Engineer: What surface of the target does this binder cover?

Analyst: A largely helical face of an HTH hxlR-type domain-containing protein from Sphingomonas, rich in leucine and bordered by charged side chains. All structures and binding effects here are computed, with nothing measured.

Engineer: The target is MTISDDCAVTREDPLEKIEGRWTLQILLRLNAGEHRFSDLRSAIPRVSANILTDRLRTLERAGLVERRHLPPPHASHIYMLADLAAGLKPALDALSRWCAETRKAPLPARSTG

The starting minibinder is QEDAREKIKRAIRLFETPRNREEIRRELRRMFGNDDLTDALLELFEAGREERDRRRRRLIRVFIRRFFRFFFEWRRERQ

In silico complex, binder last:
């Protein structure tokens, strides 16, 4: 038990929780436009609903993602990049282009002539 | 062959260590082999060093770490 309980150290910093394989994939998808939850699941084939929900909540708390609800008749939530993430857009754009160039990109392909 | 963890540590050190713009650009180009990524990351590095808002600075640092991890994992899967 050696008091290695470091849990009391950075537990309140949401930015330290934006980890994990799917975080950047979500940001890349939202950089291309707003998405409903189901659209994100379709765009990221291996992410489970529970993981996607957890990642989106973490990104919201960190201020990188916003959620809006659409009124009836659409009555659904959509996710988009928040203003805090605007500074990341050049890097996200460049990464998206690079992934598309290397084939089999996990991002929406723009090169379908 | 250097593993992705060490490459990420080197990239973070590049962000945190005072260096002139041309040195940073040269190192990023060597890592990525891509001018788009190099230029975009160079801009992000400079923005992160000059950012006065603590939250934005931390965001940029964390994003840089995630960016490099994603990039090296992506390359490894292609090999």
């Amino acid at each position: 038990m050696t008091i290695s309980d470091d849990c009391a150290v950075t537990r309140e910093d949401p930015l330290e929780k934006i980890e994990g394989r799917w975080t950047l994939q979500i940001l890349l998808r939202l950089n291309a436009g707003e998405h409903r939850f189901s659209d994100l699941r379709s765009a990221i084939p291996r992410v489970s609903a529970n993981i996607l929900t957890d990642r989106l909540r973490t990104l919201e708390r960190a201020g990188l993602v916003e959620r809006r609800h659409l009124p009836p008749p659409h009555a659904s939530h959509i996710y988009m990049l928040a203003d805090l993430a605007a500074g990341l857009k050049p890097a996200l754009d460049a990464l998206s282009r690079w992934c598309a160039e290397t084939r089999k990109a996990p991002l929406p392909a723009r090169s379908t002539g | 062959q250097e593993d992705a963890r060490e490459k990420i540590k080197r990239a973070i050190r590049l962000f945190e260590t005072p260096r002139n713009r041309e040195e940073i650009r040269r190192e990023l180009r060597r890592m990525f082999g891509n001018d788009d990524l190099t230029d975009a990351l160079l801009e992000l590095f400079e923005a992160g060093r000059e950012e006065r808002d603590r939250r934005r600075r931390r965001l940029i640092r964390v994003f840089i770490r995630r960016f490099f991890r994603f990039f090296f994992e992506w390359r490894r899967e292609r090999q």

The first step is L37A + F67W. What do those binder residues touch?

Analyst: L37, on helix 3, meets the target's A94, L95 and W98, and F67, on helix 4, meets L95. Predicted affinity falls sharply, and the variant has no reliable placement. Alanine may leave a gap, or tryptophan may crowd the patch.

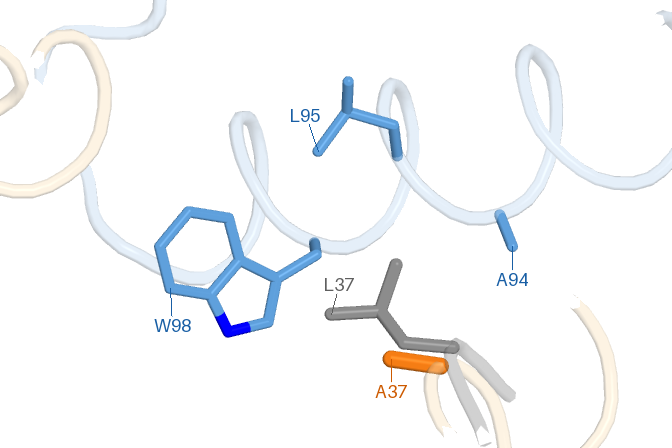
L37A by the target's A94, L95 and W98, overlaid on the earlier pose, with the old side chain gray, the new orange and the target blue. The close-ups each come from a single predicted structure, whose polar contacts are dashed; the text goes by what most predictions agree on, which may be fewer bonds.

Engineer: What about R56T + F70W + F71E?

Analyst: On helix 4, R56 touches the target's L84, F70 spans L24, Q25, L95 and C99, and F71 rests on W98. The set is predicted to diminish binding greatly, leaving the pose uncertain. A charge against W98 could be costly, though no edit is isolated.

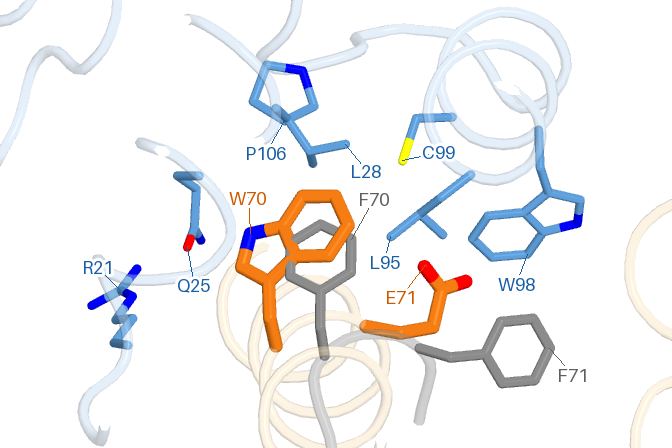
F70W and F71E overlaid on the earlier pose, near the target's Q25, L95, W98 and C99.

Engineer: And V62R + F63I + W74V?

Analyst: Also on helix 4, V62 touches the target's I18, F63 sits among L24, L88, A91 and L92, and W74 covers W98 and C99. Predicted affinity falls steeply. Without a dependable pose, contacts cannot show which edit is responsible.

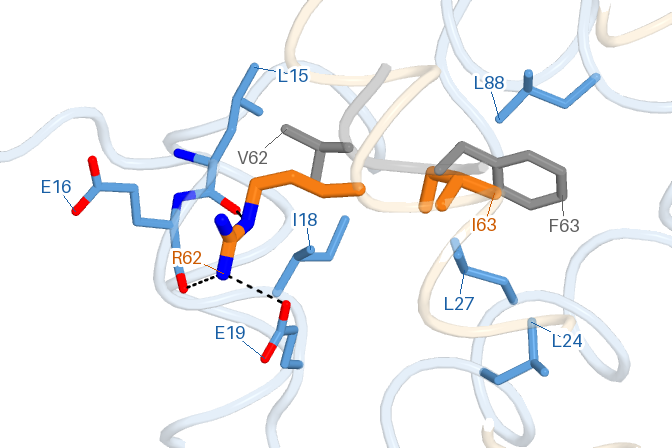
V62R and F63I near the target's I18, L24 and L88.

Engineer: What does F63I do alone?

Analyst: Replacing the ring in that leucine-lined pocket is predicted to diminish binding severely. The pose is again unresolved. Isoleucine is hydrophobic too, but probably too short to fill the space.

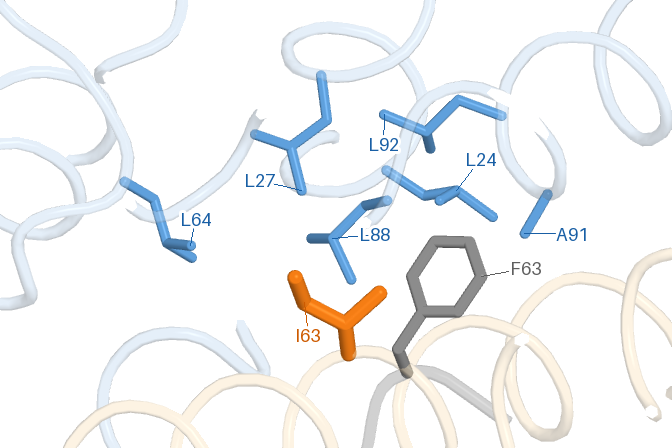
F63I among the target's L24, L88, A91 and L92.

Engineer: How about E43I + R55I + R78E?

Analyst: E43, on helix 3, grazes the target's P90. On helix 4, R55 touches L84 and hydrogen-bonds to the A62 backbone, while R78 brushes T102 and R103. Predicted affinity falls, with no trustworthy pose. Isoleucine cannot make that hydrogen bond, which may contribute.

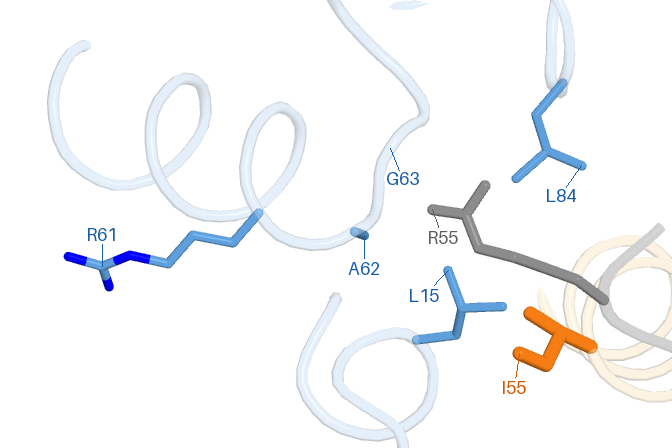
R55I near the target's A62 and L84.

Engineer: Suppose the step is R55F + F63I.

Analyst: That replaces both the arginine bonded to the target's A62 and the pocket ring, and it is predicted to diminish binding. The binder shifts: F55 meets the target's L15, and I63 reaches only L88. The binder's V62, R65 and R66 gain contacts with E19, while R58 loses its salt bridge to E16. The new contacts apparently cannot make up for those lost.

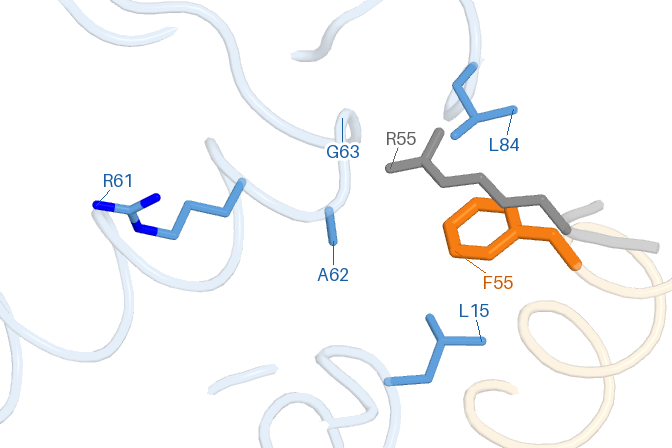
R55F near the target's L15, A62 and L84.

Engineer: And N34F + F63Y?

Analyst: N34, in a binder loop, touches the target's W98, and F63 occupies the leucine pocket. Predicted affinity falls a long way, and no pose is convincing. Burying tyrosine's hydroxyl among leucines could be unfavorable, but N34F may share the blame.

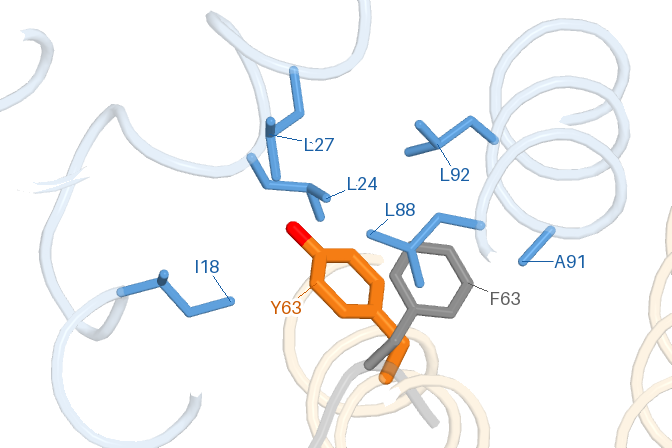
F63Y among the target's L24, L88, A91 and L92.

Engineer: What does W74V do alone?

Analyst: W74 lies against the target's W98 and C99. Predicted affinity rises, and this variant replaces the start as the current lead. V74 keeps only W98. Elsewhere the binder's D36 gains A94, V62 and R65 gain E19, and N34 loses its firm contact with W98. Less bulk may let the helix settle better.

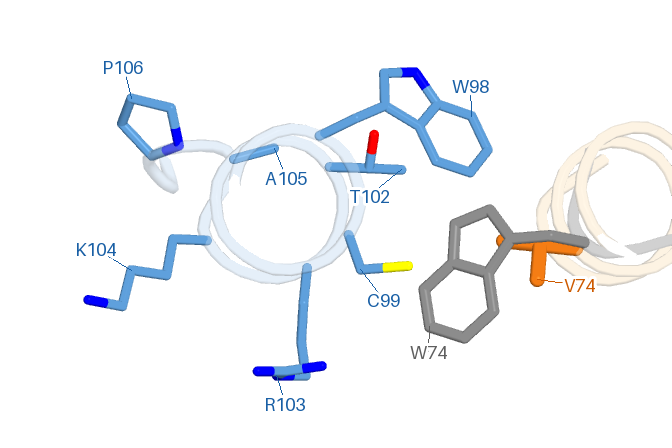
W74V beside the target's W98 and C99.

Engineer: What about F63I on this lead?

Analyst: Here F63 touches the target's L24, L27, L88, A91 and L92. The edit is predicted to diminish binding drastically. I63 retains only L88, the binder's L59 loses L15, and R69 loses a salt bridge to E19. An underfilled pocket seems to loosen neighboring contacts too.

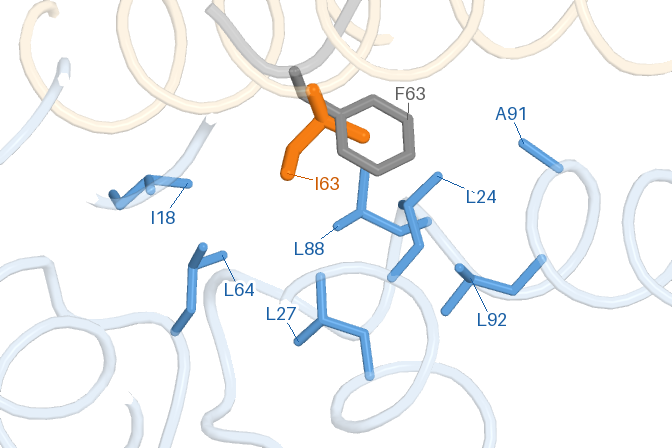
F63I among the target's L24, L27, L88 and L92.

Engineer: Next comes E43Q + R66L.

Analyst: E43 skims the target's P90, and R66, on helix 4, lies against E19. The pair is predicted to boost binding and becomes the current lead. Q43 rests more firmly on P90, while L66 keeps E19 and adds T23. Shedding charge may ease close packing at either site, so the credit stays with the pair.

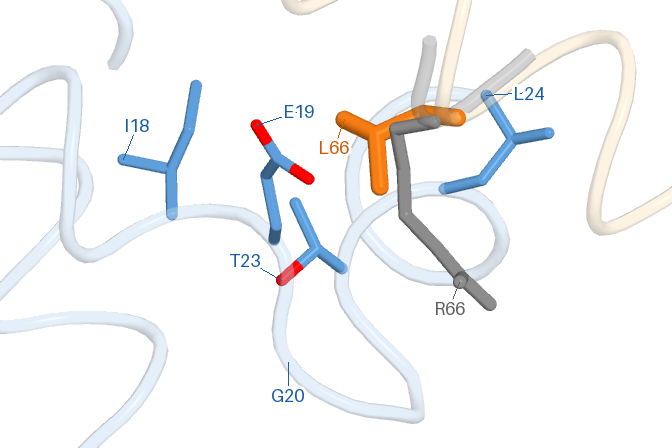
R66L near the target's E19 and T23.

Engineer: And R69M?

Analyst: R69, on helix 4, hydrogen-bonds to the backbone of the target's E19. Predicted affinity is essentially unchanged, so the lead stays. M69 makes no lasting contact, suggesting that the bond adds little, perhaps because water competes for it.

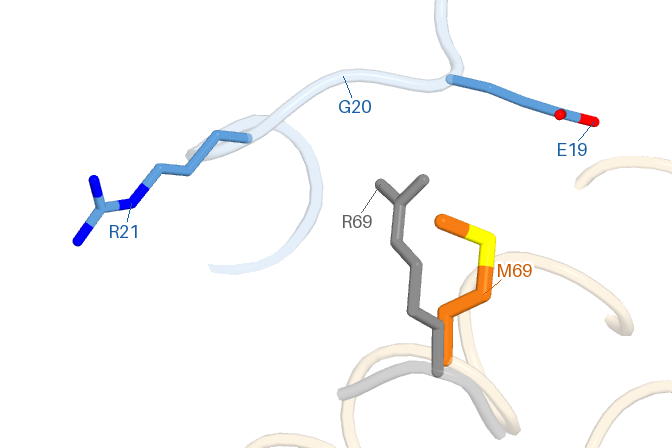
R69M near the target's E19 and G20.

Engineer: What happens with R55L + L59R + F63T?

Analyst: R55 now touches the target's L15, forms a salt bridge with D13 and bonds to A62. L59, on helix 4, nestles against L15, L64 and L84, and F63 fills its pocket. Predicted affinity falls heavily. L55 only grazes L15, R59 takes over the A62 bond but loses L64, and T63 reaches only L88. The emptied pocket is a likely cause, and charge among leucines may add to it.

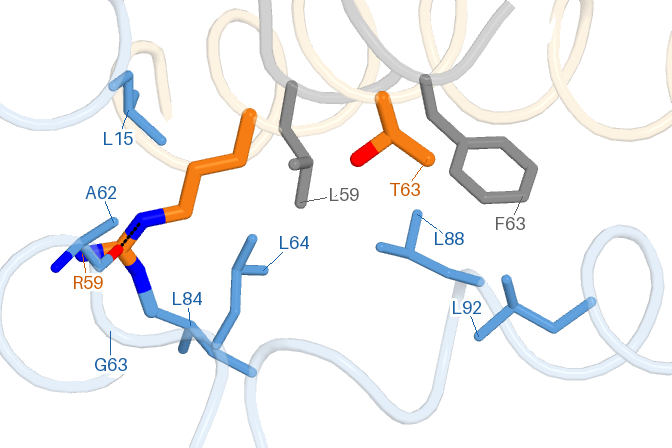
L59R and F63T near the target's L15, A62, L84 and L88.

Engineer: How about L59I + R65F?

Analyst: L59 has that same leucine cluster, and R65, on helix 4, forms a salt bridge with the target's E19. Predicted affinity holds about level, and the lead is kept. I59 preserves the leucine contacts, F65 touches E19 without the bridge, and the binder's R78 gains a backbone hydrogen bond to T102. The bridge looks dispensable, unless other changes offset its loss.

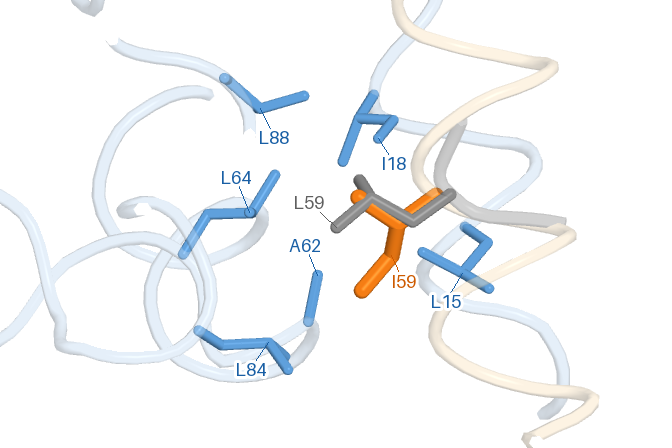
L59I among the target's L15, L64 and L84.

Engineer: And Q43I + R65D?

Analyst: Q43 rests on the target's P90, and R65 pairs with E19. These edits are predicted to diminish binding. Neither new residue holds a contact, and the binder's L66 loses E19, although R75 gains W98 and R78 bonds to T102. Aspartate may repel E19, but losing P90 could also matter.

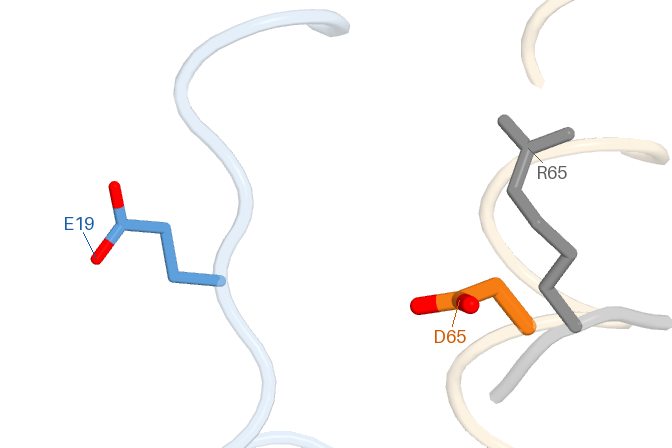
R65D near the target's E19.

Engineer: What does L59M do?

Analyst: L59 sits against the target's L15, L64 and L84. Predicted affinity hardly moves, so the edit is not kept. M59 meets the same leucines, and the binder's R75 picks up W98. This site seems to accept varied aliphatic shapes.

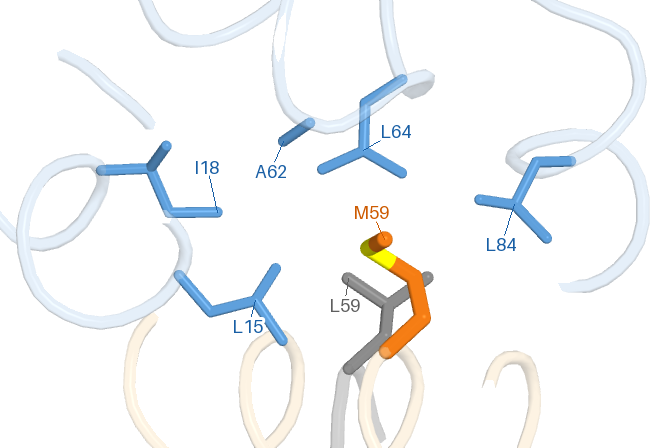
L59M among the target's L15, L64 and L84.

Engineer: And N34S + R56H + V62I?

Analyst: N34 now just brushes the target's W98 and E101, R56 touches L84, and V62 meets I18 and E19. Predicted affinity rises, making this the current lead. S34 has no steady contact, H56 keeps L84, and I62 holds I18 while trading E19 for L15. The binder's R54 gains a salt bridge to D6, and R55 lies closer against D13 as R58 loses its bridge there. Isoleucine's extra carbon plausibly suits the hydrophobic patch, but no edit is tested alone.

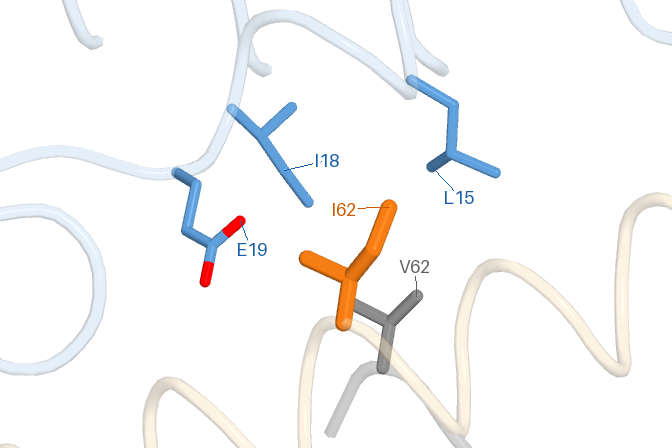
V62I near the target's L15, I18 and E19.

Engineer: Which design is best overall?

Analyst: That one, carrying N34S + E43Q + R56H + V62I + R66L + W74V. Its predicted affinity is far above the start's, and its interface is modelled with confidence. Its sequence is QEDAREKIKRAIRLFETPRNREEIRRELRRMFGSDDLTDALLQLFEAGREERDRRHRRLIRIFIRLFFRFFFEVRRERQ

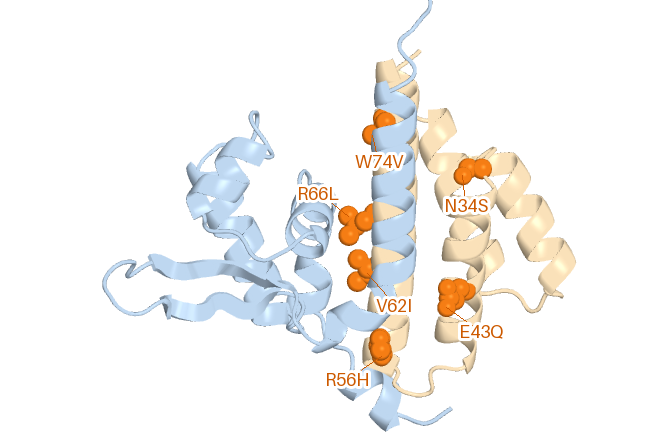
The whole final complex, with the target pale blue, the binder pale orange and side chains that differ from the start as orange spheres.

Engineer: So what does this target want from a binder?

Analyst: The predictions favor a hydrophobic stripe along helix 4, anchored by F63 among the target's L24, L27, L88, A91 and L92. Binder position 59 takes leucine, isoleucine or methionine, and 74 does better with valine than tryptophan. I62 and L66 fit well, though each arrives with other edits. L37, F67, F70 and F71 cover the patch around the target's L95 and W98, and are best retained, on evidence from combined edits only.

Around the edge, the binder's R54, R55, R58 and R65 pair with the target's D6, D13, E16 and E19, and D36 pairs with R97. Such polar contacts are not all essential, since R69 can be replaced at little predicted cost. The predictions argue most clearly against shrinking F63, and more tentatively against a hydroxyl there, charge at 59 or 71, or an acid facing the target's E19.